# Reshaping a minibinder for desulfoferrodoxin

The starting design is an 89-residue minibinder that lays its second and third helices against bacterial desulfoferrodoxin.

Target sequence: MREQKFFRCNHCGNVITKLVDSSVPVVCCGERMEELKANTTEASVEKHLPVVEQMGNGVFTVKVGGVPHPMTADHHIAFIYVQTAGGGLVAYLADKPEATFCRCAEEPTAVYEYCNLHGLWKTEF

Starting binder: SLEARMLAEIRVLMRRYRAADSEEKRVLRPEIKRRQNALYAALFPVIRYMAYNEEEMDPRVRRAQRRMILEHFNEINANYRELRQNPPQ

Folding the sequences together gives this model.
């Protein structure tokens, strides 16, 4: 089972994940990108942990936090990423701190979300 | 607390799992997952209460609860990850 890794440039804010990981560091803005470690701060944990809700008919929703997380230009959830055994699904968020996914092919093994101020957060299964 | 007790029981089972042969690992895995799911579910009311009542909570209590949630959640996640990796056949 593959663990998904995400990397951030602390200068420009680019966030990437590697489709093929050669273990060679990626350089952005003259420096190695930082690997994001999920769930590393205590601050606002109740507002960032991904919550998965089953909707029936093989549909599930991932919501960020116990209440809806802010979605402003300077403070928002940029994406939700769903990891499965054989792949991944990404939703780029604009309006709501949530996204709905179909589990038609495979069951999720982890869900991630990235907050531009508070980093990477993860729920596993 | 209830959550701390639940996690302590899971830790005992995880120690047994790590030491177990393939057959016992097969028996232990679903039991551990069941207890993990129960603890995960038990944390959500706490998360919701904190999210809705952040400003009214005593700051010391809020900080301790945040720490507890994060520690429990990270351990739950690590256990799920361990249970998924290369189980003996």

Binder helix 2 reaches from target T123 to the loop at G66 and V67. Helix 3 covers target N39, E42 and V45, then continues to the target's last residues, K122 to F125. Binder R66 and R67 form salt bridges with target E46 and E42 respectively, while binder R81 and R84 share target E124.

All structures and binding effects here are computed predictions, not laboratory measurements. Each mutant is built from and compared with the current lead, the best design so far.

1. What do I47M and Y80F do to the starting design? They give a far better predicted binder, which becomes the current lead. Binder I47 touched only target E46, whereas the longer methionine also reaches G65 and G66. F80 keeps the tyrosine's packing on target E124 and F125. Fuller coverage of the glycine loop may help, though neither swap is tested alone.

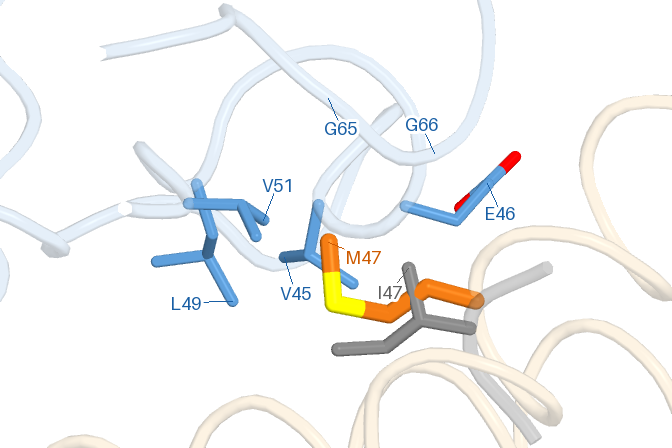
I47M near target E46, G65 and G66, with the old side chain gray, the new one orange and target residues blue. Dashes in these pictures mark polar contacts in a single prediction; the discussion ignores those that don't recur across predictions.

2. Does A51G make a difference? Hardly any by the score, so the lead stays. Without its methyl group, this helix 2 residue only grazes target V67 and E46, suggesting that alanine's packing on V67 contributes little.

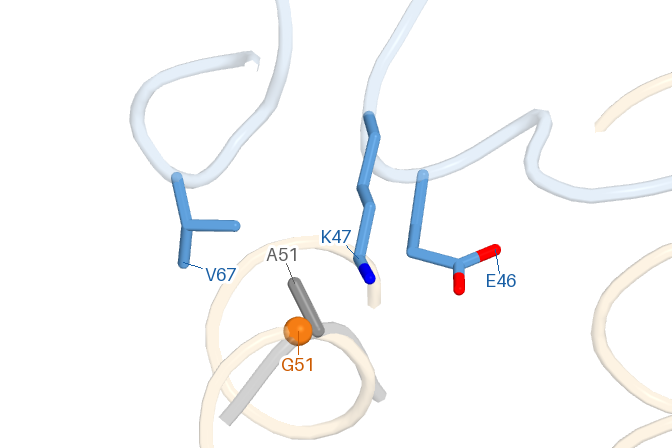
A51G beside target E46, K47 and V67.

3. How do F73I and R84P fare in helix 3? The modelled interface deteriorates sharply. Binder I73 keeps target L49 but loses T123. P84 gives up arginine's salt bridge to target E124 and its hydrogen bonds to the T109 and F125 backbone. Proline may also distort the helix, but either swap could be costly.

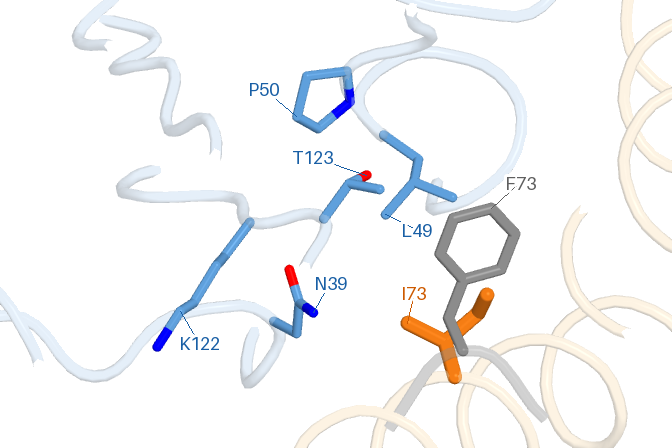
F73I among target L49, K122 and T123.

4. What about R66H with R84L? This mutant is far inferior by the score and cannot be placed reliably on the target. The two arginines paired with target E46 and E124, so losing both positive charges plausibly loosens helix 3 at two separate points.

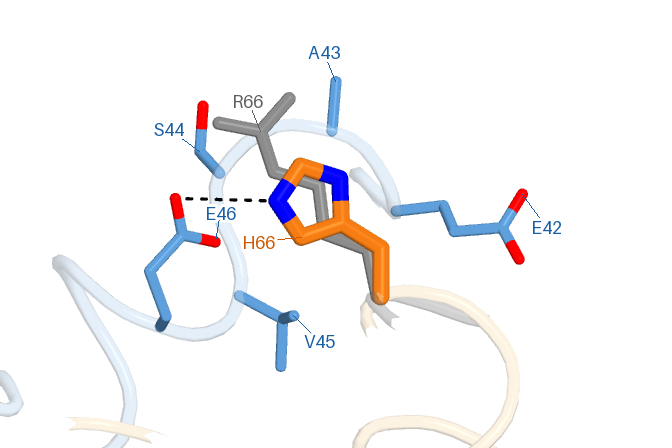
R66H near target E42, V45 and E46.

5. Where do R48K, L70Q and F80Y take the design? To a much poorer predicted binder. K48 and Y80 keep their predecessors' partners, but where binder L70 packed against target N39, E42 and V45, Q70 meets only V45. A polar amide may suit this spot less than leucine, although the three swaps cannot be separated.

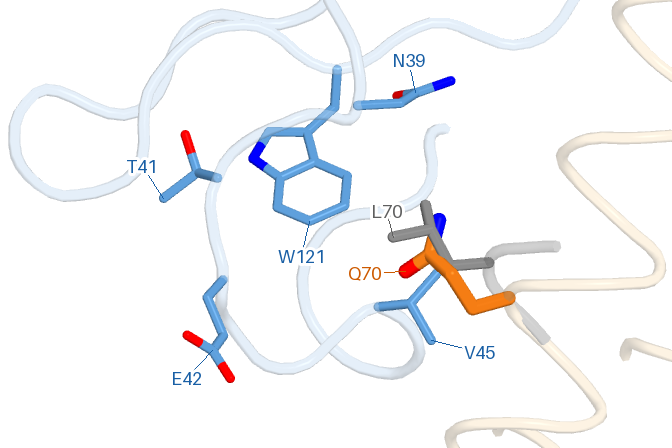
L70Q beside target N39, E42 and V45.

6. What follows from R48I and F80K? The modelled interface deteriorates greatly. Binder I48 still touches target G66, and K80 even adds a hydrogen bond to the target E124 backbone. However, binder Y40 loses its hold on target T123, E124 and F125, so the cost may lie in a disturbed neighbor.

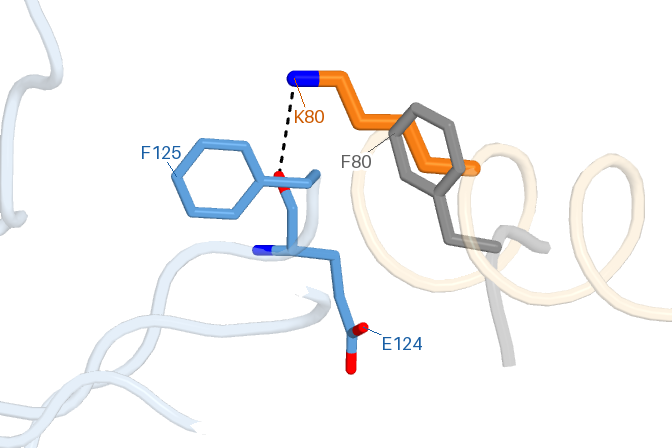
F80K next to target E124 and F125.

7. How does M50H with R67K compare? It is a far poorer predicted binder, with no dependable bound arrangement. In the lead, binder M50 rests on target E46 and binder R67 pairs with target E42. Lysine keeps the charge with less reach and histidine is more polar than methionine, but no new contacts are available to show the cause.

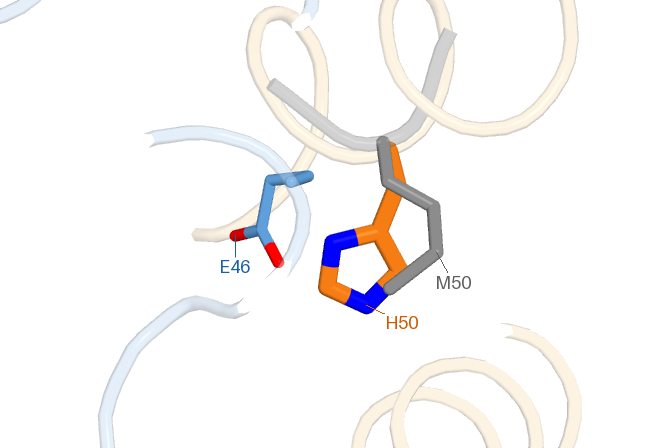
M50H beside target E46.

8. What does F73H do alone? The modelled interface improves, and this mutant becomes the current lead. Histidine preserves the ring's packing on target L49 and T123 while adding hydrogen bonds to T123 and the K122 backbone. This target strand appears to reward a ring that can also satisfy its polar groups.

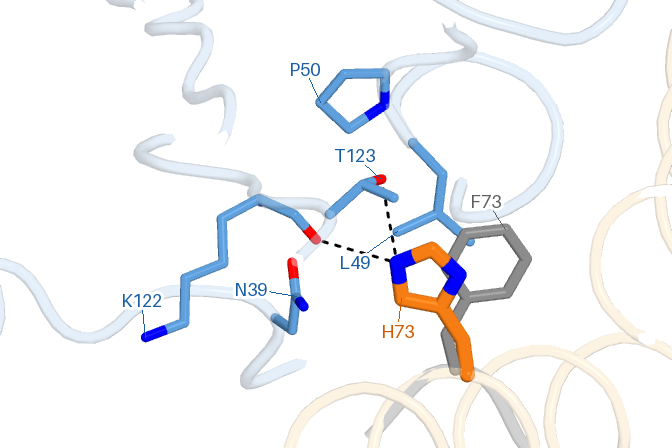
F73H among target L49, K122 and T123.

9. Does I69V matter? Predicted binding is about the same, and the lead is unchanged. Valine is one carbon smaller but still reaches from helix 3 to target V45, so that carbon seems dispensable.

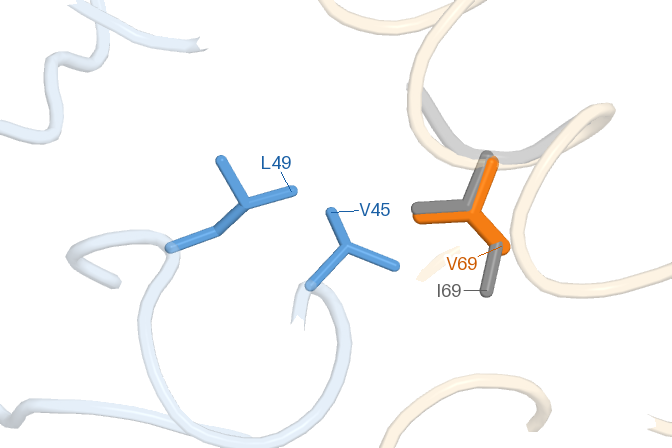
I69V near target V45 and L49.

10. And if I69V comes with F44V and M50I? The trio is superior by the score, and all three swaps carry forward. Binder V44 keeps target V51 but releases G66, while I50 and V69 retain their positions' partners. Binder R48 now hydrogen-bonds to the target G66 backbone and touches V67, perhaps using room the phenylalanine vacates. Since I69V alone changes little, the helix 2 swaps are the likelier contributors.

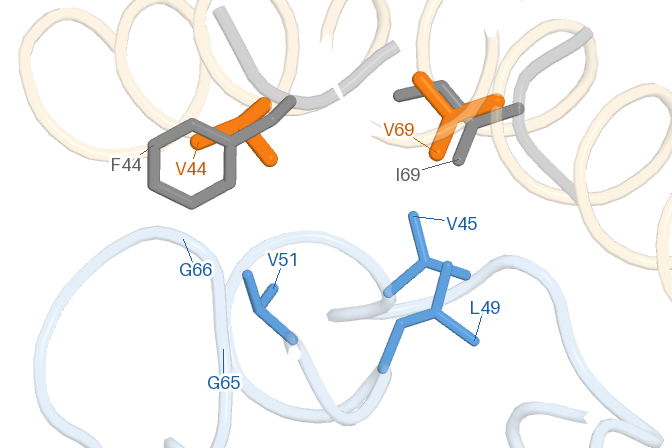
F44V and I69V with target V45, V51 and G66.

11. What happens when H73F restores the phenylalanine? The result is a poorer predicted binder. Packing on target L49 and T123 survives, but the hydrogen bonds to K122 and T123 vanish, supporting the idea that histidine's advantage lies in its polar ring atoms.

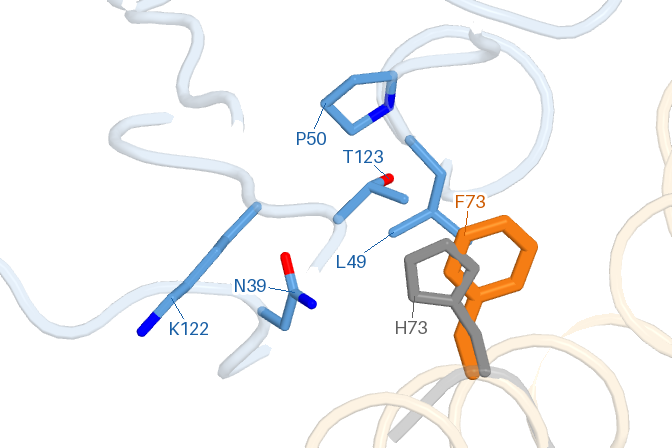
H73F beside target L49, K122 and T123.

12. How does R84M fare on its own? It is inferior by the score. Methionine touches only target M1, forfeiting the salt bridge to E124 and the backbone hydrogen bonds to T109 and F125. A long side chain apparently cannot stand in for arginine's charged, hydrogen-donating tip.

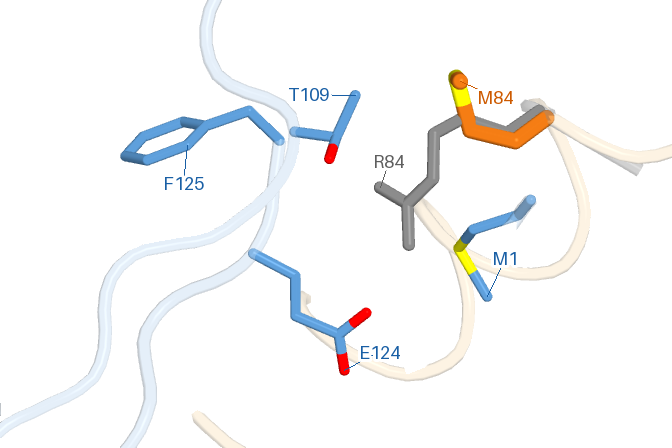
R84M among target M1, T109, E124 and F125.

13. What comes of combining V44A, F80D and R84L? The modelled interface deteriorates severely, leaving the binder's placement uncertain. Alanine offers less surface to target V51, aspartate would put a negative charge beside target E124, and leucine cannot form arginine's salt bridge. Any of these could contribute.

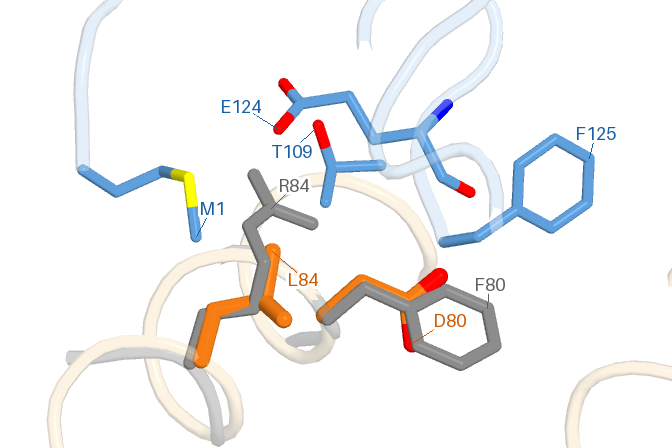
R84L and F80D laid onto the earlier design's pose, near target T109, E124 and F125.

14. How does helix 3 respond to R67N, L70Q and H73M? The mutant is far inferior by the score. Binder N67 loses the salt bridge to target E42, Q70 holds only target V45, and M73 holds only target L49. Binder Y40 and R48 trade old contacts for new ones, apparently without making up the loss.

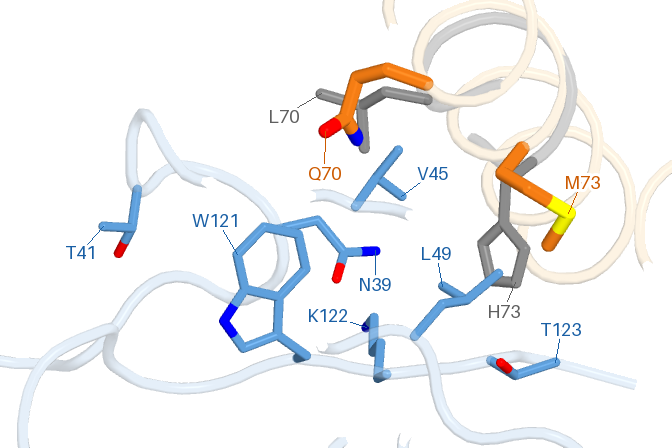
L70Q and H73M near target N39, V45, L49 and T123.

15. What is the effect of R66N, F80M and R81H? They make a much poorer predicted binder. N66 replaces the salt bridge to target E46 with a hydrogen bond, and H81 merely brushes target E124, while M80 packs much as before. The lost charge pairs are a plausible cause, though no swap is isolated.

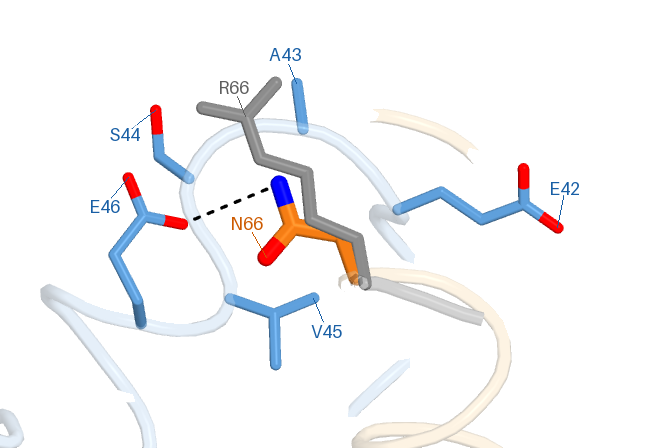
R66N beside target E42, V45 and E46.

16. Do Y40R, A51G and N74R shift the balance? The mutant is roughly level by the score and is not kept. Like tyrosine, binder R40 packs on target T123 and F125 and hydrogen-bonds to the E124 backbone. R74 still bonds to target N39, now through its backbone, and G51 only skims target V67.

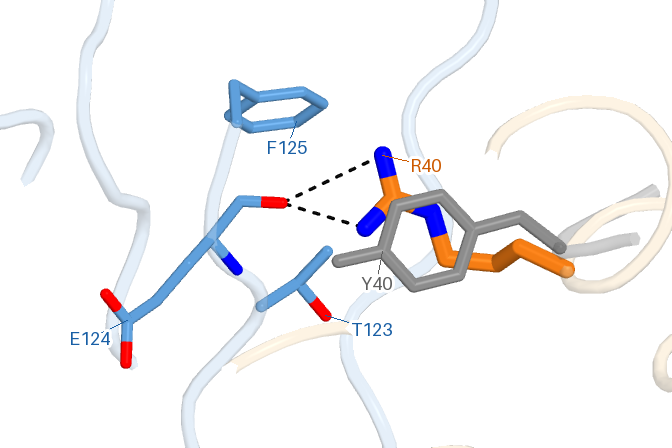
Y40R next to target T123, E124 and F125.

17. What if Y40R is paired with N74Q? The modelled interface holds about steady, and the lead remains. Binder R40 again reproduces tyrosine's contacts, and Q74 preserves the hydrogen bond to target N39. Both positions seem to accept substitutes that do the same job.

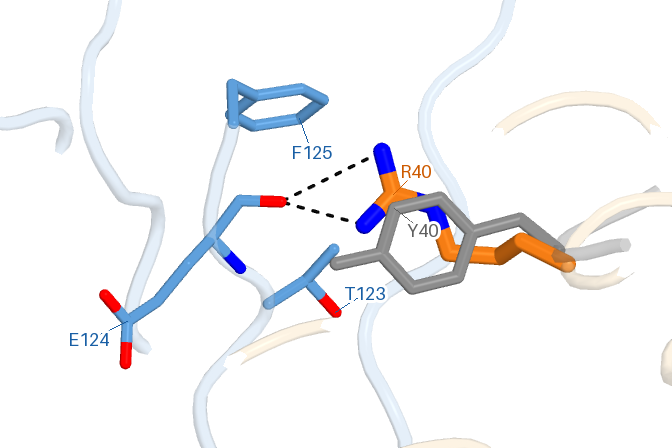
Y40R with target T123, E124 and F125.

18. How does A51G behave in the current lead? Predicted binding scarcely moves, so alanine stays. Contact with target V67 fades, and binder M47 and R48 lose some packing on the target's glycine loop, seemingly at little cost.

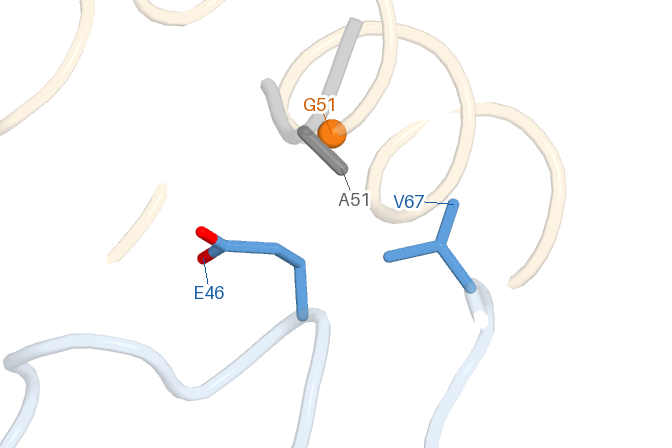
A51G near target E46 and V67.

The best design overall is mutant 10, a far better predicted binder than the start, with a confidently modelled interface. It carries F44V, I47M, M50I, I69V, F73H and Y80F.

Final binder: SLEARMLAEIRVLMRRYRAADSEEKRVLRPEIKRRQNALYAALVPVMRYIAYNEEEMDPRVRRAQRRMVLEHHNEINANFRELRQNPPQ

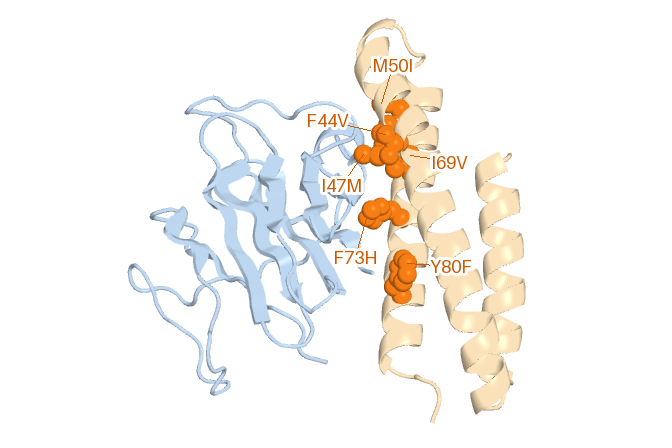
The final complex, with the target pale blue, the binder pale orange and side chains that differ from the start as orange spheres.

Against this target, the predictions favor arginines at binder positions 66, 67, 81 and 84, facing target E46, E42 and E124. They also favor histidine at binder 73, which both packs and hydrogen-bonds at the target's last strand. Single swaps support R84 and H73, while the other arginines are judged from combined swaps. So are the preferred nonpolar residues: M47 against the target's glycine loop, L70 over target V45, F80 beside target F125, and compact V44 and I50 on helix 2.

Binder positions 51 and 69 tolerate slightly smaller side chains, and 40 and 74 accept substitutes that keep their hydrogen bonding. The predictions argue against removing the helix 3 salt bridges or histidine's polar contacts and, less certainly, against glutamine at 70, a charge at 80 or proline at 84.